# Shaping a minibinder against a Shewanella cupin

A proline, its ring closed onto its own backbone, sits between a leucine and an isoleucine in one loop of the target, a cupin domain-containing protein from an uncultured Shewanella species.

Target sequence: MNISISSLLLVFYFFFNSYAYAQSSEAKQQGIAVDVITQSDISWDGSPLPSYPTGQPEVTILKITIQPGVSLPIHEHPYINAGILTKGQLTVVREDNGKTLHLKAGDSITELVNIWHYGKNEGKTPAEIIVFYAGVKGKPVTILEKNQKHTSP

Starting binder, 71 residues: NRVEDFLDSLSPLEEQELMFYAAYKMAQQGLAAESEEDLEEYLEQMSDEEREQLLEEAKSNPDVYGVEDEQ

This is the structural model for those sequences.
Amino acid sequence: MNISISSLLLVFYFFFNSYAYAQSSEAKQQGIAVDVITQSDISWDGSPLPSYPTGQPEVTILKITIQPGVSLPIHEHPYINAGILTKGQLTVVREDNGKTLHLKAGDSITELVNIWHYGKNEGKTPAEIIVFYAGVKGKPVTILEKNQKHTSP
Amino acid sequence: NRVEDFLDSLSPLEEQELMFYAAYKMAQQGLAAESEEDLEEYLEQMSDEEREQLLEEAKSNPDVYGVEDEQ
Repeated sequence: MNISISSLLLVFYFFFNSYAYAQSSEAKQQGIAVDVITQSDISWDGSPLPSYPTGQPEVTILKITIQPGVSLPIHEHPYINAGILTKGQLTVVREDNGKTLHLKAGDSITELVNIWHYGKNEGKTPAEIIVFYAGVKGKPVTILEKNQKHTSP
Repeated sequence: NRVEDFLDSLSPLEEQELMFYAAYKMAQQGLAAESEEDLEEYLEQMSDEEREQLLEEAKSNPDVYGVEDEQ
């Protein structure tokens, strides 16, 4: 029945150190990580973002899937909007000057506001983008461009 | 006019869904859908029933703008 005090202290010392090391390692591997994906007061083409609108806010989040080879019609957004491409690739083109942004999965976009643009999927797989719109209740978040070629004889 | 009345009957999100889906259907036929007028002309070629059917297709496939599934 005679366990020496020195032997007991050595066993406790090893257990204590092993426990502390394991806890420290777990905390580092399971900690919280915050990555800034975007923070901007301009759209992707360098245009300044507008002020927030007046009226009752209405948040819209869309998941838009664009199949390979498909181009969206030319449109604009009257409100600040931003998104993250979650799958595939997407090309965004500002209509009047041809400025172009190429997105791949994981990329964000702070989109154009009140500026005509379109998106196209030049890849071979579907593109998926999740877009947030900071809109106003009862107002559309997307407006299609009138075809100028069809309005004149 | 008839197409304008149809579009005016839709919510803004329904109209966006329909117009983007119509752009896909036009692309499948080799047609370019660059503007609202292009899409409206495409819709004008349809009967009222065909437009309603297209809207229902667009709504039934909210995550897929016109992909023909290989079922």

All structures and outcomes here are computed, and none is confirmed by experiment. Each step alters the baseline, the best binder so far.

## 1. Binder positions 20 and 41

The starting binder has no reliable placement on the target. Are phenylalanine 20 to glutamate in helix 2 and glutamate 41 to tyrosine in helix 3 likely to improve, impair or maintain binding?

They likely impair it. The variant also lacks a settled position, so no contacts explain the result.

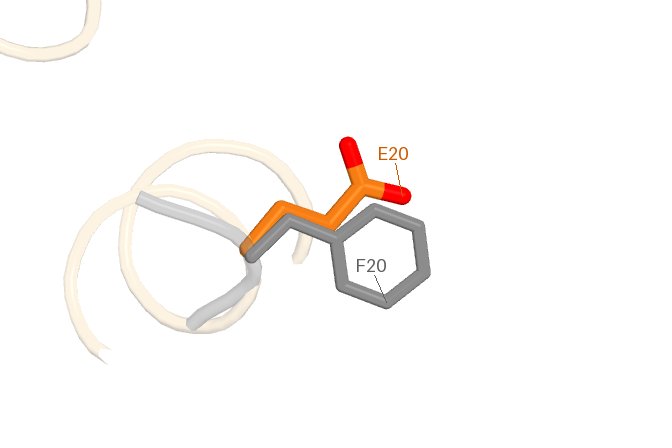
Phenylalanine 20 to glutamate, with the old binder overlaid on the new pose and no target residue near enough to draw; close-ups show old side chains gray, new ones orange and target residues blue. The close-ups each come from a single predicted structure, whose polar contacts are dashed; the description keeps to bonds found in a majority of the models.

## 2. Binder positions 19 and 40

With contacts still undefined, are methionine 19 to phenylalanine in helix 2 and glutamate 40 to arginine in helix 3 favourable for binding?

The prediction is unfavourable. Placement stays uncertain, and the added ring cannot be judged apart from the charge reversal.

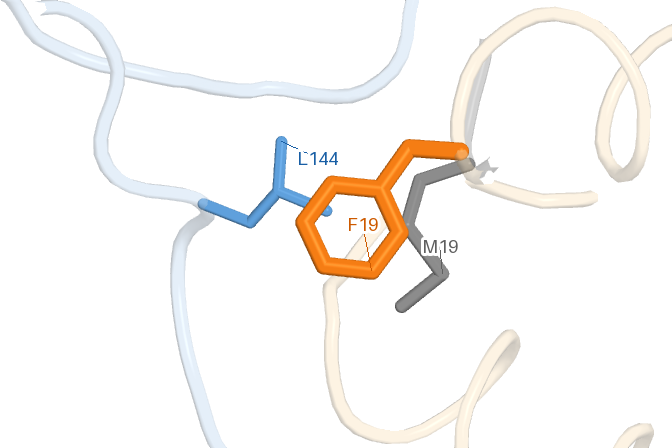
Methionine 19 to phenylalanine, near target Leu144.

## 3. Binder positions 38 and 40

Neither of these helix 3 residues has a known partner. Do aspartate 38 to glutamate and glutamate 40 to arginine push affinity up or down?

Down, in the model, again without a dependable pose. Arg40 features in both this setback and the previous one, but never alone.

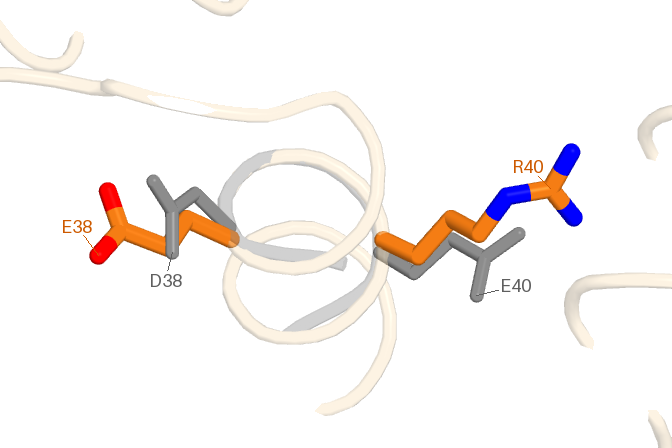
Aspartate 38 to glutamate and glutamate 40 to arginine, with the old binder overlaid on the new pose and no target residue in range.

## 4. Binder position 67

Does valine 67 to glutamine, in the binder's strand and with no established contacts, bring stronger binding?

No, predicted binding weakens and the pose stays unresolved. Valine's branched side chain suits strands, so glutamine may support this one less well.

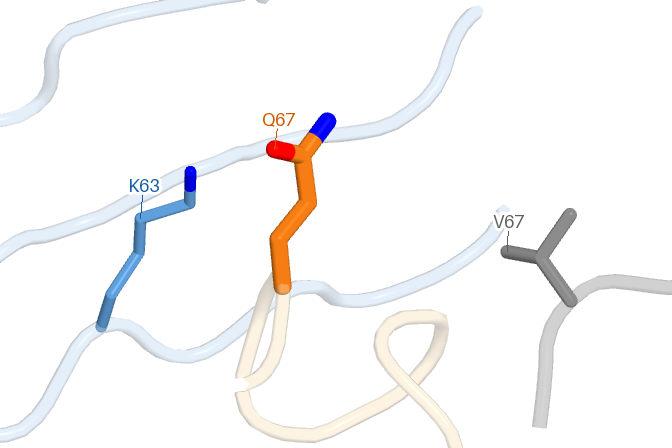
Valine 67 to glutamine near target Lys63, with the old binder overlaid on the new pose.

## 5. Binder position 70

This loop residue near the C-terminus has no defined partner. How is glutamate 70 to valine likely to affect binding?

It likely improves it. The binder now docks convincingly, with Val70 against Ile61 in a target strand. A small hydrophobic group plausibly suits that neighbour better than a carboxylate. The variant becomes the baseline.

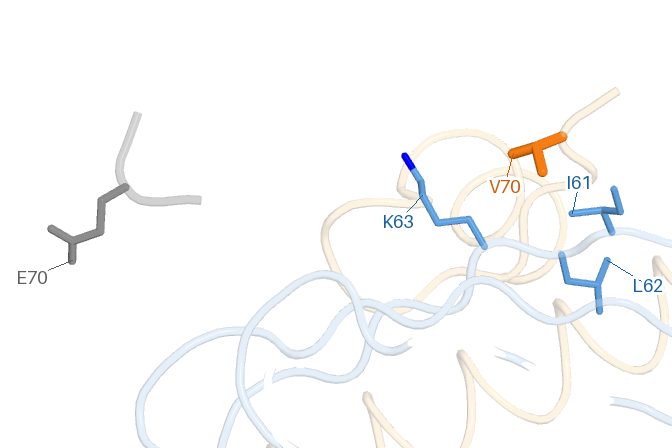
Glutamate 70 to valine near target Ile61, Leu62 and Lys63, with the old binder overlaid on the new pose.

## 6. Binder positions 13 and 38

Leu13 in helix 2 rests on target Leu62, and Asp38 in helix 3 grazes target Asn147. Are leucine 13 to methionine and aspartate 38 to serine favourable?

They are strongly unfavourable in the prediction, and the pose becomes unreliable. Methionine may fit Leu62 less well, though the serine could also be responsible.

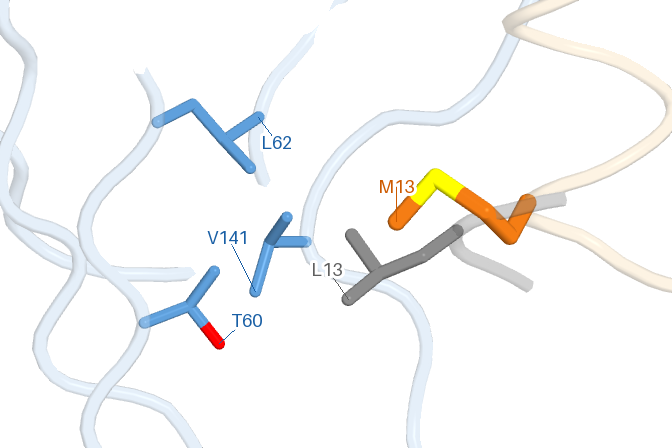
Leucine 13 to methionine, near target Thr60, Leu62 and Val141.

## 7. Binder positions 13 and 16

In helix 2, Leu13 meets target Leu62, while Gln16 lies against and hydrogen-bonds to target Thr142. Which way do leucine 13 to isoleucine and glutamine 16 to phenylalanine move affinity?

Far down, by prediction, with no trustworthy docking. Either isoleucine's branching near the backbone or phenylalanine's bulk could disturb the helix's fit.

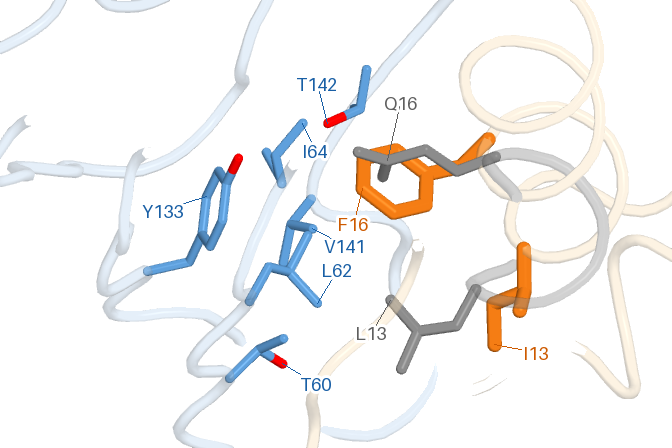
Leucine 13 to isoleucine and glutamine 16 to phenylalanine, near target Leu62, Ile64 and Thr142.

## 8. Binder positions 16 and 23

Gln16 still bonds to target Thr142, and Ala23, further along helix 2, touches target Pro73. Do glutamine 16 to leucine and alanine 23 to asparagine strengthen binding?

Yes, stronger binding is predicted. Leu16 gives up the hydrogen bond but stays against Thr142. Asn23 keeps the proline contact, and its amide bonds to the backbone of target Ser71. Either change could supply the gain, and both carry forward.

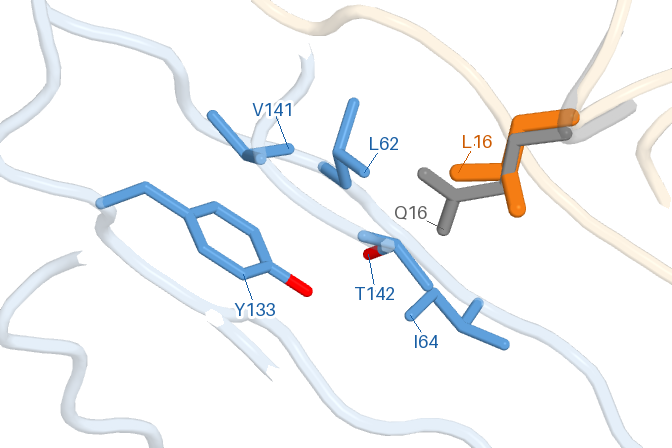
Glutamine 16 to leucine, near target Leu62, Tyr133 and Thr142.

## 9. Binder position 36

Glu36 in helix 3 lies against target Leu144 and Lys146 and shares a backbone hydrogen bond with target Glu145. What is glutamate 36 to aspartate likely to do to binding?

It likely impairs it severely, leaving the placement in doubt. The charge is unchanged, so length probably matters: with one methylene fewer, aspartate offers less surface to those neighbours.

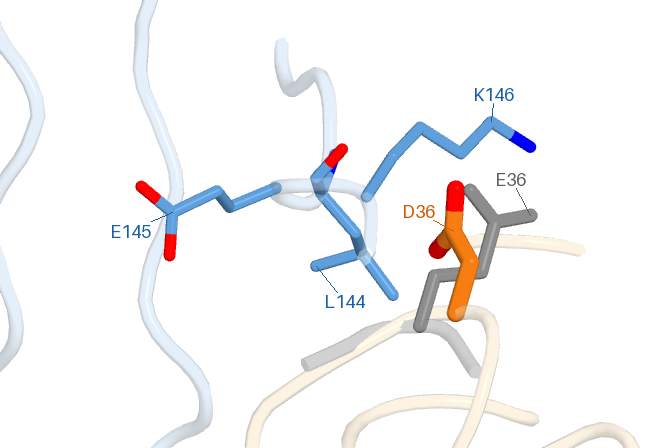
Glutamate 36 to aspartate near target Leu144, Glu145 and Lys146, with the variant overlaid on the earlier pose.

## 10. Binder positions 34 and 35

In the loop before helix 3, Glu34 bonds backbone to backbone with target Ile74, and Ser35 brushes target Glu145, Lys146 and Asn147. Are glutamate 34 to arginine and serine 35 to threonine favourable?

The model finds them favourable. Arg34 keeps the backbone bond, and Thr35 settles against Asn147. Threonine's extra methyl may help, although the charge reversal could contribute too. Both join the baseline.

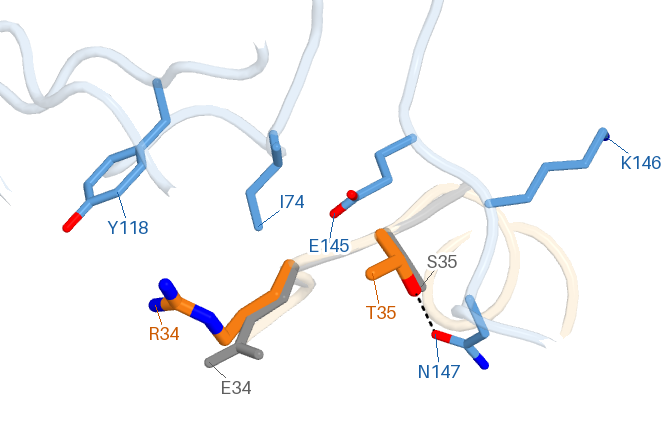
Glutamate 34 to arginine and serine 35 to threonine, near target Ile74, Tyr118 and Asn147.

## 11. Binder positions 23 and 34

Asn23 contacts target Ser71 and Pro73, and Arg34 holds the backbone of target Ile74. Do asparagine 23 to leucine and arginine 34 to phenylalanine raise or lower affinity?

Computed affinity falls sharply, and the docking turns uncertain. Leucine cannot make the amide's bond to Ser71, a plausible cost, but the phenylalanine may share the blame.

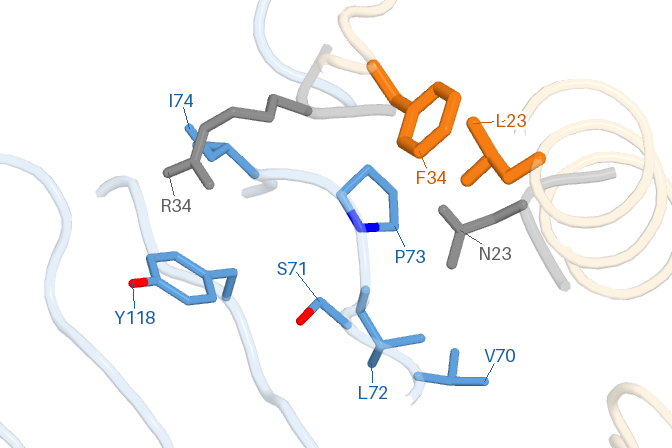
Asparagine 23 to leucine and arginine 34 to phenylalanine, near target Ser71, Pro73 and Ile74.

## 12. Binder positions 16 and 70

Leu16 touches target Thr142. Val70 now lies along target Ile61, Leu62 and Lys63, with a backbone bond to Ile61. Do leucine 16 to methionine and valine 70 to proline give stronger binding?

No, modelled binding weakens greatly and no clear pose survives. Proline lacks a backbone NH and may disrupt pairing with the target strand. Methionine's share is unknown.

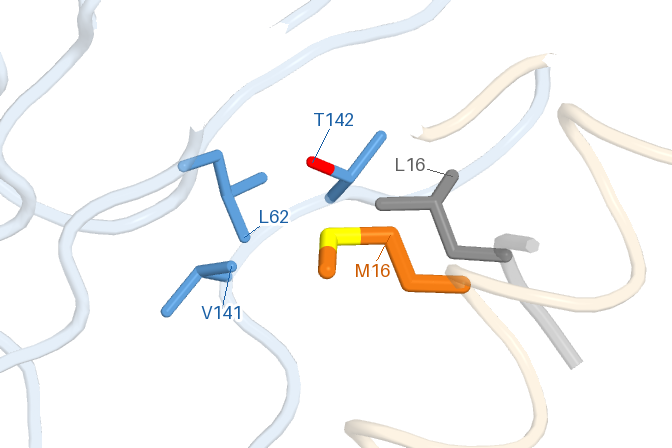
Leucine 16 to methionine, near target Leu62, Val141 and Thr142.

## 13. Binder positions 16 and 65

Leu16 rests on target Thr142, while the binder's loop residue Tyr65 just reaches target Thr65. How are leucine 16 to aspartate and tyrosine 65 to valine likely to affect binding?

They likely impair it badly, and the placement becomes doubtful. Burying a charge where leucine sat may be costly, though losing the tyrosine ring could also matter.

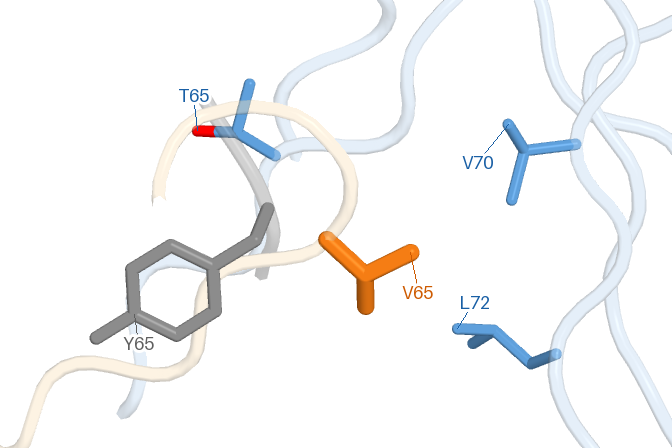
Tyrosine 65 to valine, near target Thr65, Val70 and Leu72.

## 14. Binder positions 5 and 37

Asp5 in helix 1 has no lasting target contact, and Glu37 in helix 3 hydrogen-bonds to target Asn147. Are aspartate 5 to glutamate and glutamate 37 to aspartate favourable or unfavourable?

Neither; the prediction looks neutral. Glu5 stays off the interface. Asp37 adds a bond to the backbone of Asn147 and lies against it and target His150, while binder Phe20 meets target Ile64. These additions bring no evident benefit, and the baseline stands.

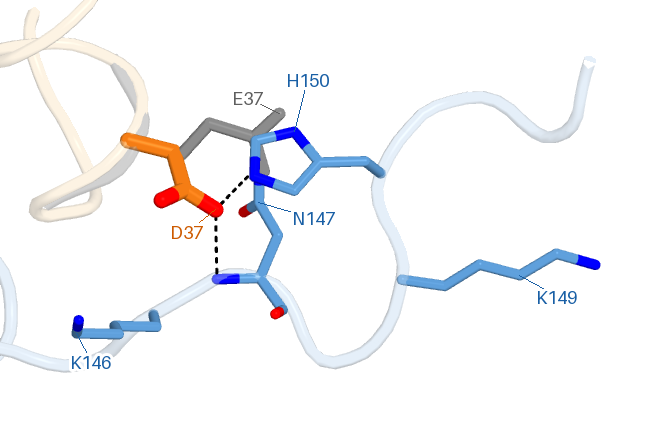
Glutamate 37 to aspartate, near target Asn147, Lys149 and His150.

## 15. Binder positions 37 and 54

Glu37 bonds to target Asn147, and Leu54 in helix 4 makes no sustained target contact. Do glutamate 37 to aspartate and leucine 54 to alanine push affinity up or down?

Up, in the prediction, and both carry forward. Asp37 bonds to the backbone of Asn147 and touches target Lys149. Binder Tyr24 and Gln71 gain contacts with target Val70 and Thr60, respectively. Binder Phe20 leaves target Pro73, and binder Asp63 loses its salt bridge to target Lys63. Ala54 stays clear of the target, so any effect it has is presumably indirect.

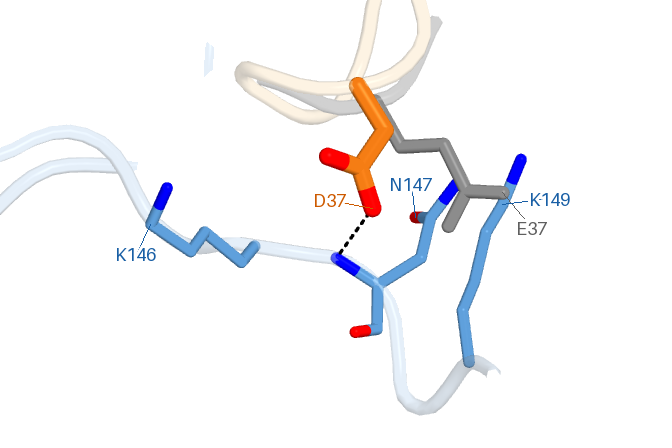
Glutamate 37 to aspartate, near target Lys146, Asn147 and Lys149.

## 16. Binder positions 36 and 64

Glu36 keeps its earlier contacts and now forms a salt bridge with target Lys146. The backbone of loop residue Val64 bonds to target Gln67. Do glutamate 36 to arginine and valine 64 to glycine strengthen binding?

No, predicted binding weakens. Arg36 retains the packing and backbone bond, consistent with length mattering, but loses the salt bridge. Gly64 only skims target Thr65 and Gln67, and contacts shift along helix 2. Charge repulsion or a looser loop could explain the decline.

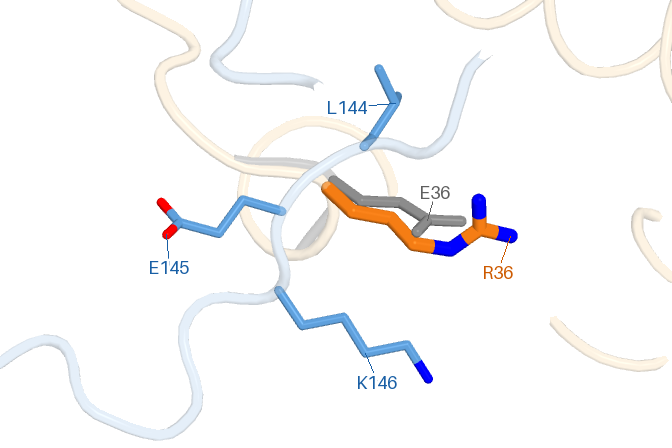
Glutamate 36 to arginine, near target Leu144, Glu145 and Lys146.

## 17. Binder position 33

Ala33, in a loop, lightly touches target Pro73. Is alanine 33 to isoleucine likely to improve, impair or maintain binding?

It likely impairs it greatly. Ile33 presses on Pro73, and binder Met19 and Phe20 gain contacts. However, binder Thr35 and Asp37 lose hydrogen bonds to target Asn147, and binder Tyr24 leaves target Val70. The larger side chain seems to shift the binder out of position.

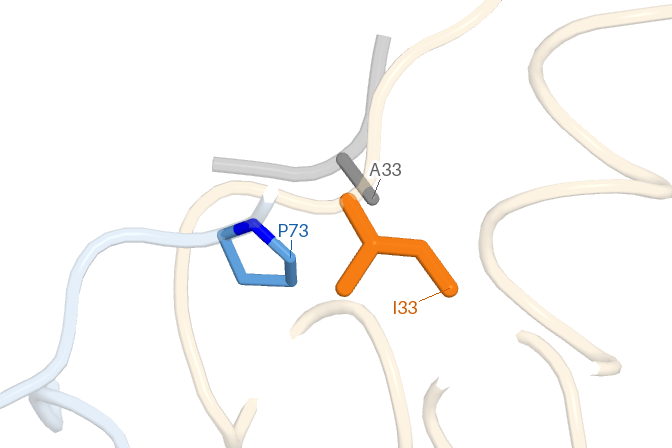
Alanine 33 to isoleucine, beside target Pro73.

## 18. Binder position 37

Asp37 bonds to the backbone of target Asn147 and touches target Lys149. Is aspartate 37 to glutamate favourable or unfavourable?

Neither; it looks neutral in the model, so Asp37 stays. Glu37 still bonds to Asn147, although binder Thr35 loses its own bond there. Either acid apparently serves, which points to Ala54 as the source of the gain in step 15.

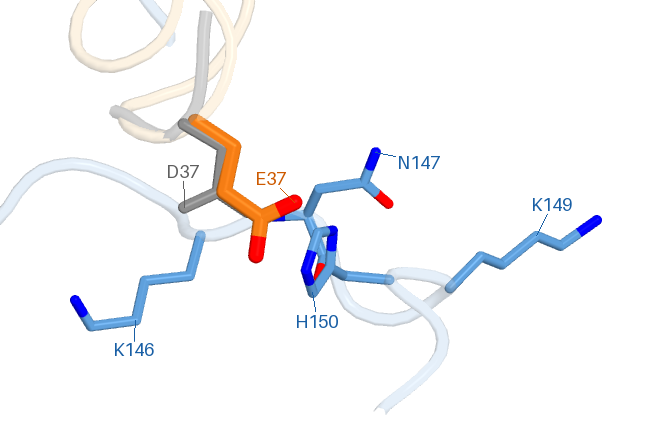
Aspartate 37 to glutamate, near target Asn147, Lys149 and His150.

## 19. Binder position 34

Arg34 meets target Ile74 through a backbone bond. Which way does arginine 34 to tryptophan move affinity?

Down, by prediction. Trp34 keeps that bond and spreads over target Ser71, Ile74, Tyr118 and His150, but binder Thr35 loses its hold on target Asn147. Accommodating the large ring may displace its neighbour.

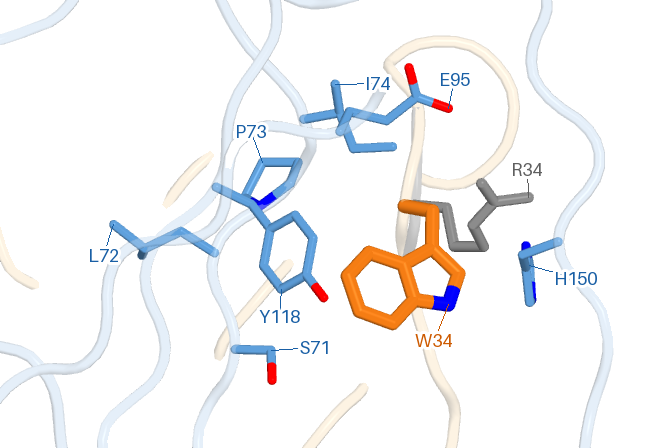
Arginine 34 to tryptophan, near target Ser71, Ile74, Tyr118 and His150.

## What this target wants

The best design comes from step 15 and is predicted to bind far better than the start. It carries Leu16, Asn23, Arg34, Thr35, Asp37, Ala54 and Val70.

Final sequence: NRVEDFLDSLSPLEELELMFYANYKMAQQGLAARTEDDLEEYLEQMSDEEREQALEEAKSNPDVYGVEDVQ

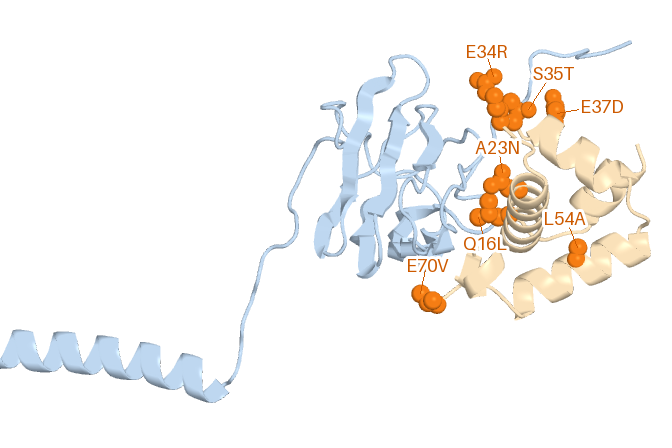
The final complex, with the target pale blue, the binder pale orange and side chains that differ from the start as orange spheres.

The predictions favour three areas of contact. First, binder Gly66, Glu68 and Val70 pair backbones with target Thr65, Lys63 and Ile61, respectively. Valine suits binder positions 67 and 70, and Glu68 supplies an acid for Lys63.

Second, helix 2 presents a largely hydrophobic face: binder Leu16, Met19, Phe20 and Tyr24 meet target Thr142, Leu144, Leu72 and Val70, respectively. Binder Asn23 adds an amide for the backbone of target Ser71.

Third, around the start of helix 3, the predictions favour a small residue at binder position 33, threonine at 35 and glutamate at 36, facing target Pro73, Asn147 and Lys146, respectively. Either acid works at 37. Away from the interface, alanine appears preferable at 54.

The clearest things to avoid are a shortened side chain at binder position 36 and added bulk at 33 or 34, where new contacts come at the expense of those with target Asn147. Replacing binder Leu13 or Asn23, or introducing aspartate at 16 or proline at 70, also looks risky, though that evidence comes only from paired substitutions.